# Designing a minibinder against a carrier domain-containing protein

The target was a carrier domain-containing protein from a Gemmatimonadota bacterium.

Target sequence: MTTGGGDGEIQTEIVKAALLRGRMCESVGDVVRTSRNWDIPAGGSLFLLGLFSDIKMLLGVPVSEILEDIDVTDAVRDAILDHEGPGGTILAAVEGYMEADWDRAEGGIGRLGADASTLFDVYVDSIAWAGDRMAYHKDAA

Starting binder sequence: MKKIEKIAKIIKEIKKFVYLLNGGNMTEDAKKIVELFLETMKEKFGLSDEEYKKLKEEVFKDL

Predicted structure:
Amino acid sequence: MTTGGGDGEIQTEIVKAALLRGRMCESVGDVVRTSRNWDIPAGGSLFLLGLFSDIKMLLGVPVSEILEDIDVTDAVRDAILDHEGPGGTILAAVEGYMEADWDRAEGGIGRLGADASTLFDVYVDSIAWAGDRMAYHKDAA
Amino acid sequence: MKKIEKIAKIIKEIKKFVYLLNGGNMTEDAKKIVELFLETMKEKFGLSDEEYKKLKEEVFKDL
């Protein structure tokens, strides 16, 4: 007998985690765009990239099916599916950091011209942002 | 039109995600979560109030 599934606390944490990953990808992009003259995807695209990379695991469906319905740019699709391009490198670094795979995270952020302190700073700010976002909707209840 | 249409498709996928999290129901809490993403998209893509209204109507049209 389980009490999960319908518990608002569990859904809140899943939503917060998705927001966190999206915000981290966006924020890393903002930082590295100034460090290197790469063709870094726009911030909104990076937010979606991080968001949908997390959601695909939770939905249990092939991410390609989700991406067909959304009409995202080729860059976002390639980053999610194959970790290709600057967006894919950002995603790999963020995924590594969130999974505590420090070698992967450091390698990824290093290829982007930054270092692990960037990931730490982004993480701290993103946690605060996600928390503020969720608190807003508690007031709407 | 193209911008709003793309964002609407994105939110509809998020709506499916929220729907599944709630065991196949769009409870009031589930709708609030969808609205959270709608407001986030308004910010991230710089939507006007008119664009946001159209987006919200399109997203909730199928409920």
């Amino acid at each position: 007998m389980t009490t999960g599934g319908g518990d608002g606390e569990i859904q809140t944490e899943i939503v917060k985690a998705a927001l966190l990953r999206g915000r981290m990808c966006e924020s890393v992009g903002d930082v590295v765009r100034t460090s290197r003259n790469w063709d870094i995807p726009a911030g909104g695209s990076l937010f979606l990239l991080g968001l949908f990379s997390d959601i695909k695991m939770l939905l249990g469906v092939p991410v390609s099916e989700i991406l067909e319905d959304i009409d995202v740019t080729d860059a976002v699709r390639d980053a999610i599916l194959d970790h290709e391009g600057p967006g894919g490198t950002i995603l790999a670094a963020v995924e590594g950091y969130m999974e505590a795979d420090w070698d992967r995270a450091e390698g990824g952020i290093g290829r982007l011209g930054a270092d692990a302190s960037t990931l730490f700073d982004v993480y701290v700010d993103s946690i605060a942002w996600a928390g503020d976002r969720m608190a807003y909707h508690k007031d709407a209840a | 039109m193209k911008k709003i249409e793309k964002i609407a498709k994105i939110i509809k996928e998020i709506k499916k995600f929220v729907y599944l999290l709630n065991g196949g129901n769009m409870t009031e809490d589930a709708k609030k979560i969808v609205e959270l993403f709608l407001e986030t998209m308004k910010e991230k893509f710089g939507l006007s109030d008119e664009e946001y209204k159209k987006l919200k109507e399109e997203v909730f049209k199928d409920l």

All structures and binding effects here were model predictions, and experiments might show otherwise.

## Mutant 1

With K9->R in the binder's first helix and F37->Q, E39->A and F45->S in its second, the predicted hold on the target loosened. Neither the starting design nor this mutant had a reliable binding pose, so contacts could not explain the decline. The start remained the running best.

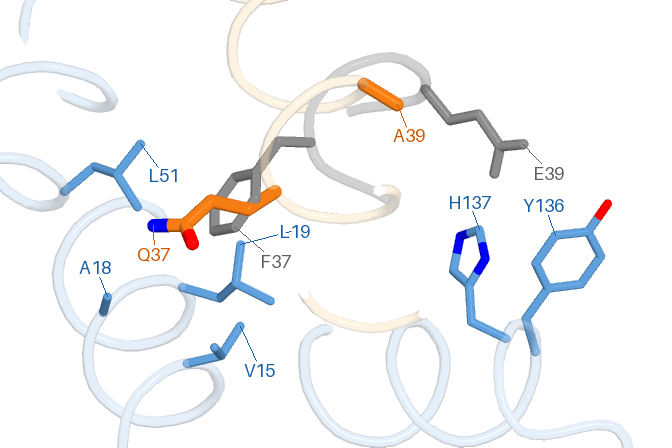
Binder mutations F37->Q and E39->A with target V15, L19, L51 and Y136, showing old side chains in gray, new ones in orange and target residues in blue. The close-ups each come from a single predicted structure, whose polar contacts are dashed; the text goes by what most predictions agree on, which may be fewer bonds.

## Mutant 2

With L20->M, the modelled binder held the target about as firmly as before. This exchange of similar hydrophobic side chains in helix 1 left the pose uncertain and was not kept.

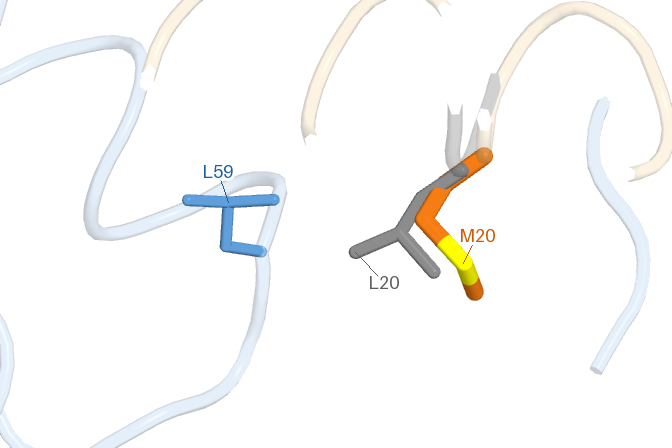
Binder L20->M with target L59.

## Mutant 3

According to the prediction, E13->K and F17->L in helix 1, with I33->V and E39->H in helix 2, made the binder worse at holding the target. There was still no dependable pose to interpret, and the start stayed in place.

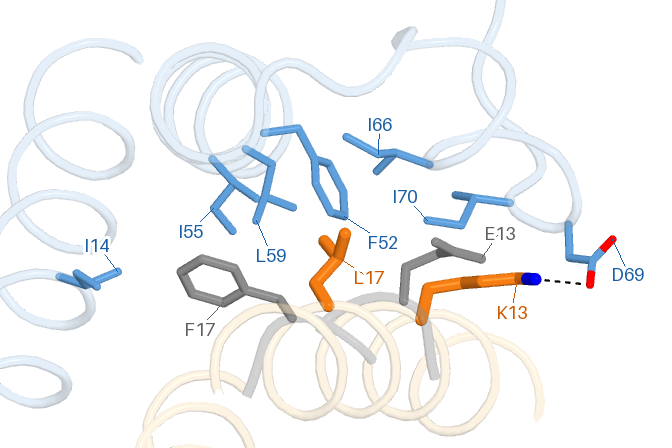
Binder F17->L and E13->K with target I14, F52, I55 and D69.

## Mutant 4

With E13->Y, the predicted hold tightened greatly. A well-defined pose emerged, in which this helix 1 tyrosine packed against target F52, I66, D69 and I70 and formed a hydrogen bond with D69.

Glutamate had probably been a poor match for a hydrophobic patch edged by an aspartate. Tyrosine offered a ring for the patch and a hydroxyl for the acid. This mutant became the running best.

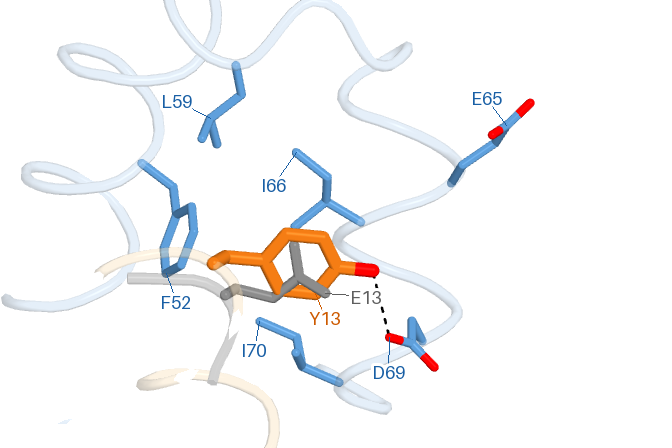
Binder E13->Y with target F52, I66, D69 and I70.

## Mutant 5

With K6->F, D29->E, I33->L and E39->D, the binder was predicted to hold the target less firmly. In helix 1, K6 had only grazed target I70 and D71, whereas phenylalanine lay against L48, I70 and V72. Binder position 33 stayed on target V15, and the acidic swaps changed little. The added packing did not explain the decline, and the mutations were dropped.

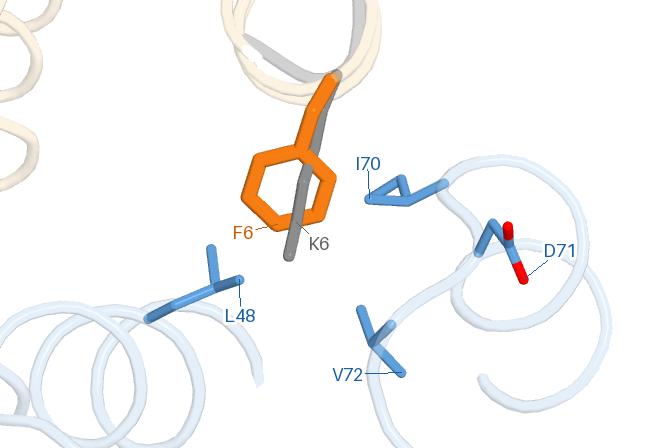
Binder K6->F with target L48, I70, D71 and V72.

## Mutant 6

According to the prediction, Y13->H, N22->T, M41->Y and F45->A made the binder far worse at holding the target. The pose became unreliable. Besides replacing Y13, the set altered binder M41, which had rested on target F47 and L48, and F45, which had covered G44 and L48. Disturbing both helices plausibly cost too much packing, and the running best stood.

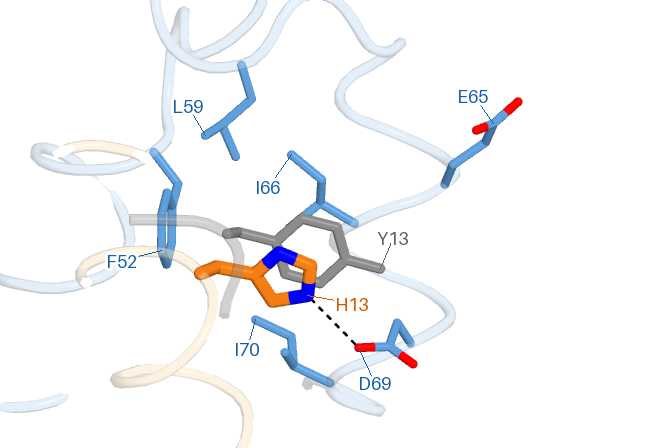
Binder Y13->H with target F52, I66, D69 and I70.

## Mutant 7

With K32->L, the predicted hold was essentially unchanged. This helix 2 lysine had hydrogen-bonded to the backbone of target A140. Leucine instead leaned on target A141 and bonded to H137 through its own backbone. The trade appeared roughly even and was not adopted.

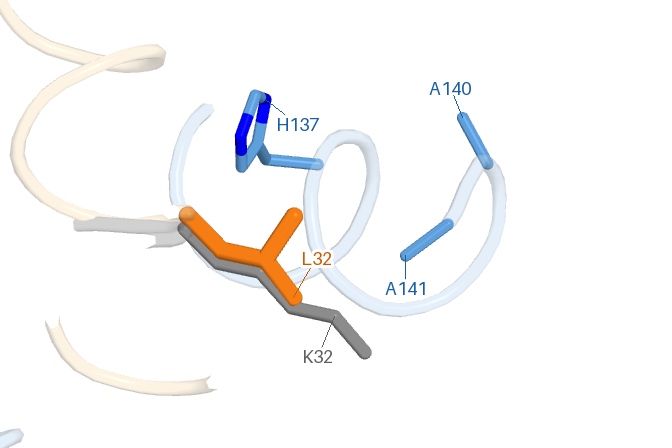
Binder K32->L with target H137, A140 and A141.

## Mutant 8

With M1->W, the modelled binder held the target far less firmly. The N-terminal methionine had brushed target D69 and D71, while tryptophan found no lasting contact. So small a loss hardly explained so large a drop. M1 stayed.

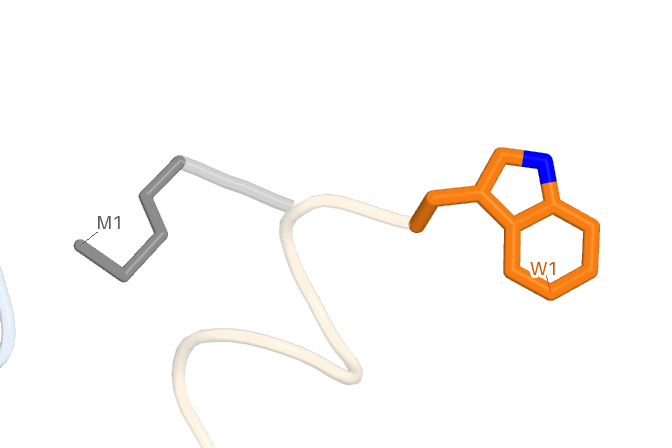
Binder M1->W, with the old binder laid onto the new pose and no target residue near enough to draw.

## Mutant 9

According to the prediction, M1->Y made the binder worse at holding the target. Like tryptophan, tyrosine made no stable contact and was discarded. The terminus seemed unsuited to aromatic rings, for reasons the contacts left unclear.

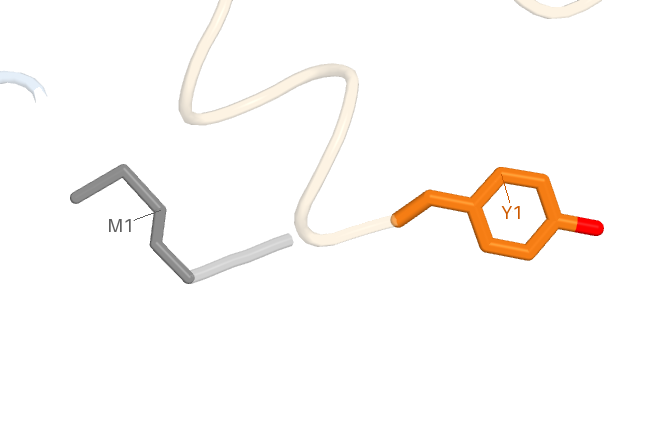
Binder M1->Y, with the old binder overlaid on the new pose and no target residue within drawing range.

## Mutant 10

With Y13->F, N25->K, D29->E and L63->I, the predicted hold loosened sharply. Phenylalanine kept target F52 and I66 and reached I55 and L59, but lost I70 and the hydrogen bond to D69. Binder K9 and K12 also lost their salt bridges to D69.

The other mutated positions had no steady contact before or after. This pointed to the tyrosine hydroxyl as an organizer of the site, although Y13->F was not tested alone. The running best stood.

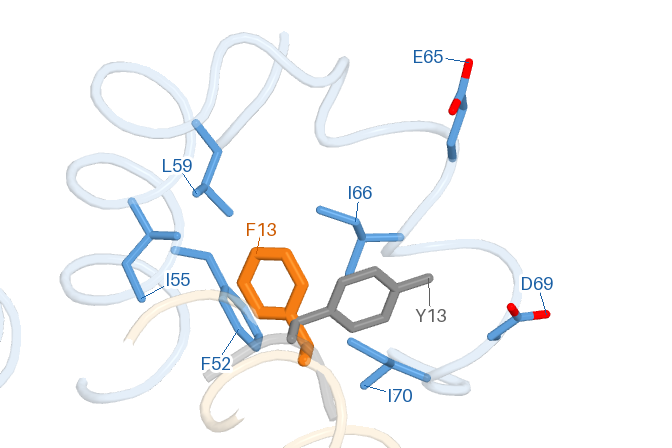
Binder Y13->F with target F52, I55, L59, I66 and D69.

## Mutant 11

With Y13->E, F17->L, L21->I and M41->A, the binder was predicted to hold the target much less firmly. No trustworthy pose remained, as in the earlier designs with glutamate at 13. The set also changed binder F17 and L21, which had both packed against target I14 and L58, and shortened M41. Any of these could have contributed, and none was kept.

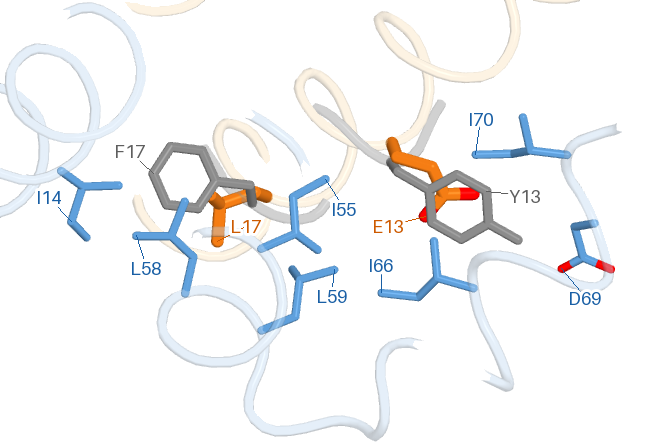
Binder Y13->E and F17->L with target I14, I55, L58 and D69.

## Mutant 12

According to the prediction, K6->L, I10->V, F17->Q and K44->F made the binder far worse at holding the target. The pose was no longer credible. Binder I10, which had sat against target L48, F52 and I70, became smaller, and position 17 became polar. Binder K44, though close to the like-charged target R23, had formed a salt bridge with E26 that phenylalanine could not make. These losses probably compounded, and the set was rejected.

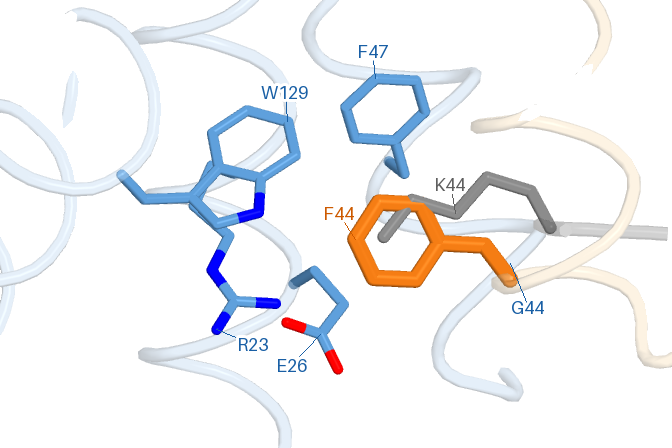
Binder K44->F with target R23, E26 and F47.

## Mutant 13

With K6->Q, the computed hold stayed about the same. Glutamine hydrogen-bonded to the backbone of target I70 and D71, which lysine had only skimmed. Such bonds at an interface edge may merely replace bonds to water. K6 was retained.

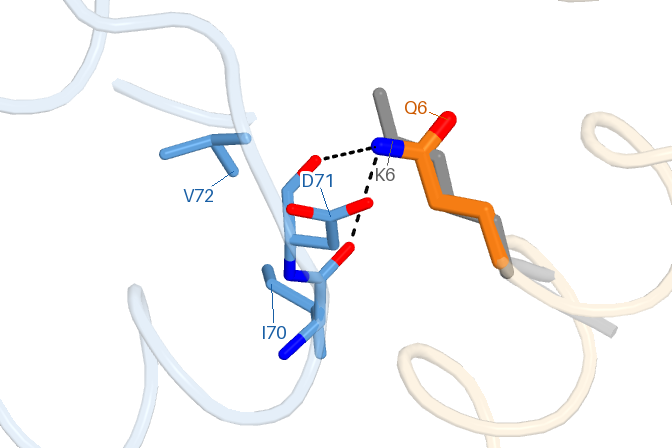
Binder K6->Q with target I70, D71 and V72.

## Mutant 14

With K9->R, I10->Q, F37->W and F45->L, the modelled binder held the target far less firmly. Its pose became uncertain. Binder F37 had fitted against target V15, L19 and L51, where tryptophan may have been too bulky, and glutamine brought a polar group to the hydrophobic site of binder I10. No single cause was isolated, and the running best stood.

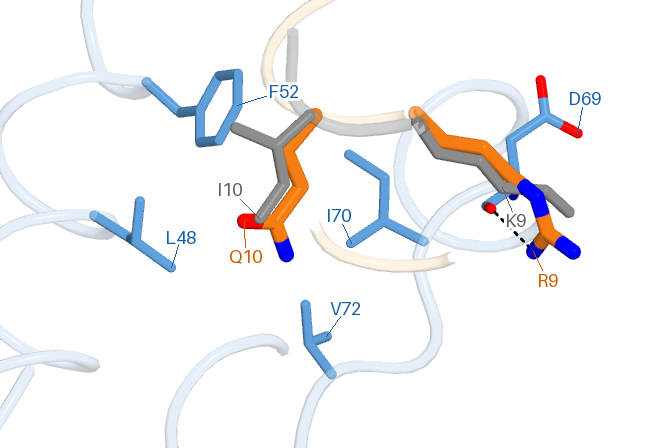
Binder I10->Q and K9->R with target L48, F52, D69 and I70.

## Mutant 15

According to the prediction, K9->Y, D29->E, K32->E and E39->Q made the binder much worse at holding the target. Binder K9 had paired with target D69 through a salt bridge and a bond to its backbone, whereas tyrosine scarcely reached it. Binder K12 lost its bridge too, and position 32 lost its bond to target A140. Weaker pairing with D69 was a plausible cause, and the set was dropped.

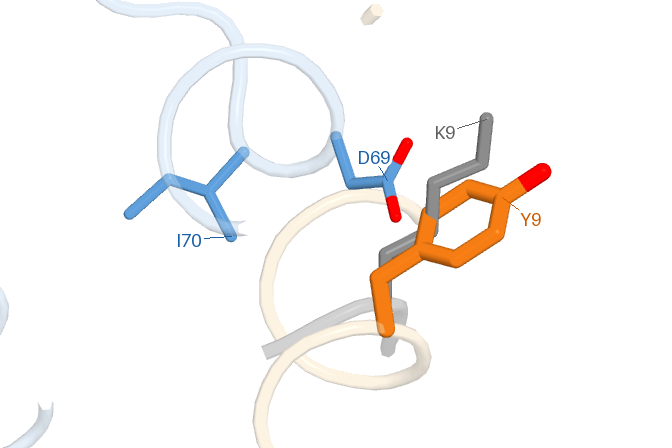
Binder K9->Y with target D69 and I70.

## Mutant 16

With L20->M, L36->V, T40->I and L55->I, the predicted hold tightened. In helix 2, T40 had packed against target F47 and W129 and hydrogen-bonded to R133. Isoleucine packed against all of them, plausibly suiting the aromatic rings and the arginine's nonpolar stem. The smaller V36 kept target R133 and H137 but gave up L19 and M134.

Binder I33 gained target M134 and H137, and binder F17 gained A18, although K12 lost its bridge to D69. Binder position 20 drew back from target L58 and L59, while position 55, in helix 3, stayed off the interface. No mutation could be credited alone, and all four entered the new running best.

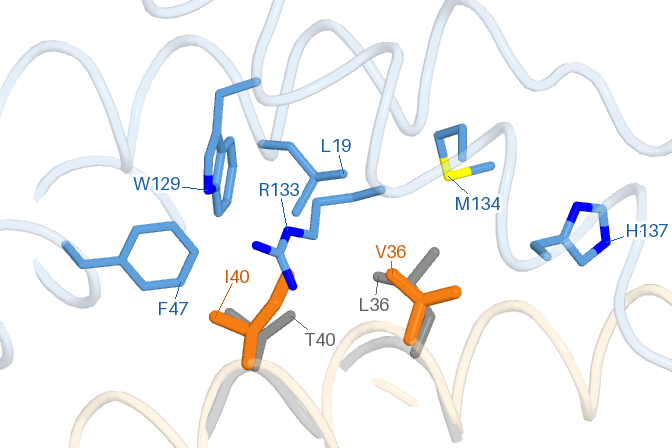
Binder T40->I and L36->V with target F47, W129, R133 and H137.

## Mutant 17

With K16->V, F17->H, V18->E and K32->R, the binder was predicted to hold the target less firmly. Valine at 16 still touched target L59 but lacked lysine's hydrogen bond to its backbone. Histidine at 17 kept target I55 and L58 but lost I14 and A18. Arginine at 32 moved from target H137 to Y136. Reduced grip along helix 1 may have caused the decline, and the running best stood.

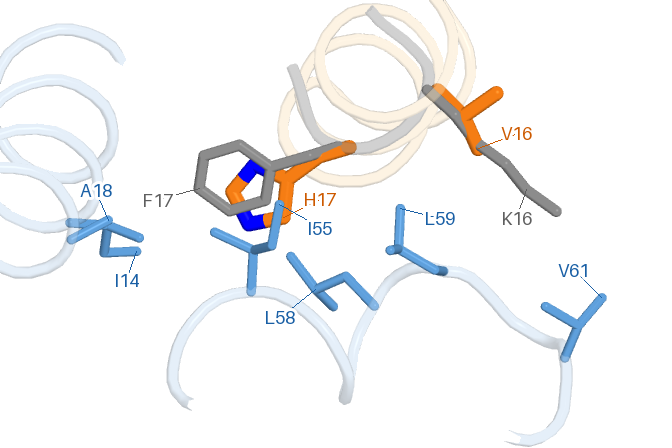
Binder F17->H and K16->V with target I14, A18, I55, L58 and L59.

## Mutant 18

According to the prediction, F17->V, V18->T, L21->I and N22->M made the binder worse at holding the target. Valine at 17 gained target L59 but, like histidine, missed I14 and A18. Binder positions 21 and 22 shifted from target I10 to Q11. Phenylalanine seemed better able to span its hydrophobic site, and these mutations were not kept.

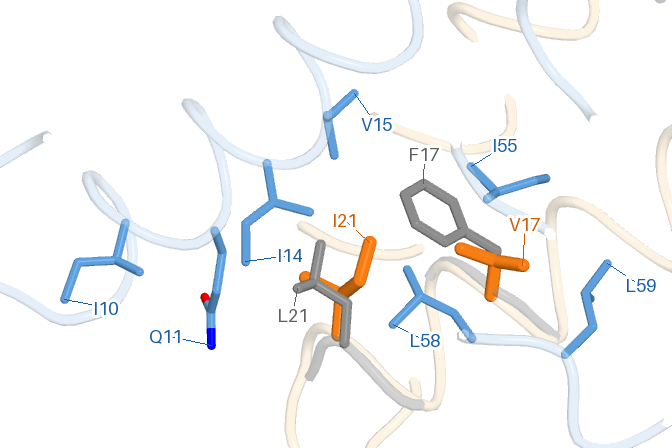
Binder F17->V and L21->I with target I10, Q11, I14, I55 and L58.

## Mutant 19

With K16->F, F17->T, I40->L and F45->I, the predicted hold loosened greatly. No reliable pose survived. The set removed the lysine that had bonded to target L59 and reshaped hydrophobic contacts on both helices, so the cause could not be narrowed down. The running best stood.

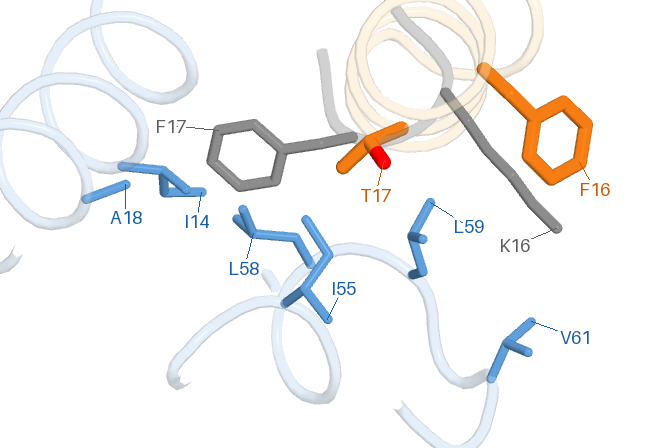
Binder F17->T and K16->F with target I14, I55, L58 and L59.

## What the predictions favored

The best design overall was mutant 16, which carried E13->Y, L20->M, L36->V, T40->I and L55->I and was predicted to bind far better than the start.

Final binder sequence: MKKIEKIAKIIKYIKKFVYMLNGGNMTEDAKKIVEVFLEIMKEKFGLSDEEYKKIKEEVFKDL

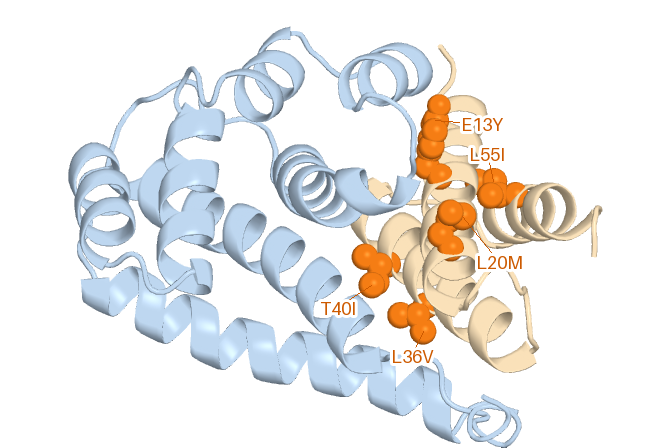
The final complex, with the target in pale blue, the binder in pale orange and side chains that differ from the start as orange spheres.

The predictions most clearly favored tyrosine at binder position 13, with its ring on target F52, I66 and I70 and a hydrogen bond to D69. Evidence for the rest of the interface came mostly from contacts and combined mutations.

On helix 1, the favored design placed aliphatic I10 against target L48 and F52, aromatic F17 across target I14, A18, I55 and L58, and L21 beside it. On helix 2, it used hydrophobic I33, V36 and I40 along the target helix running from W129 to H137, F37 on target V15, L19 and L51, and M41 and F45 around target L48. At the rim, binder K9, E43 and K44 paired with target D69, R133 and E26, respectively, while binder K16 bonded to the backbone of target L59.

The predictions argued against replacing Y13 or F17, putting polar residues at hydrophobic positions such as 10, removing the lysine at 9, and placing aromatic rings at the N-terminus. Extra edge contacts at binder positions 6 and 32 brought no predicted gain.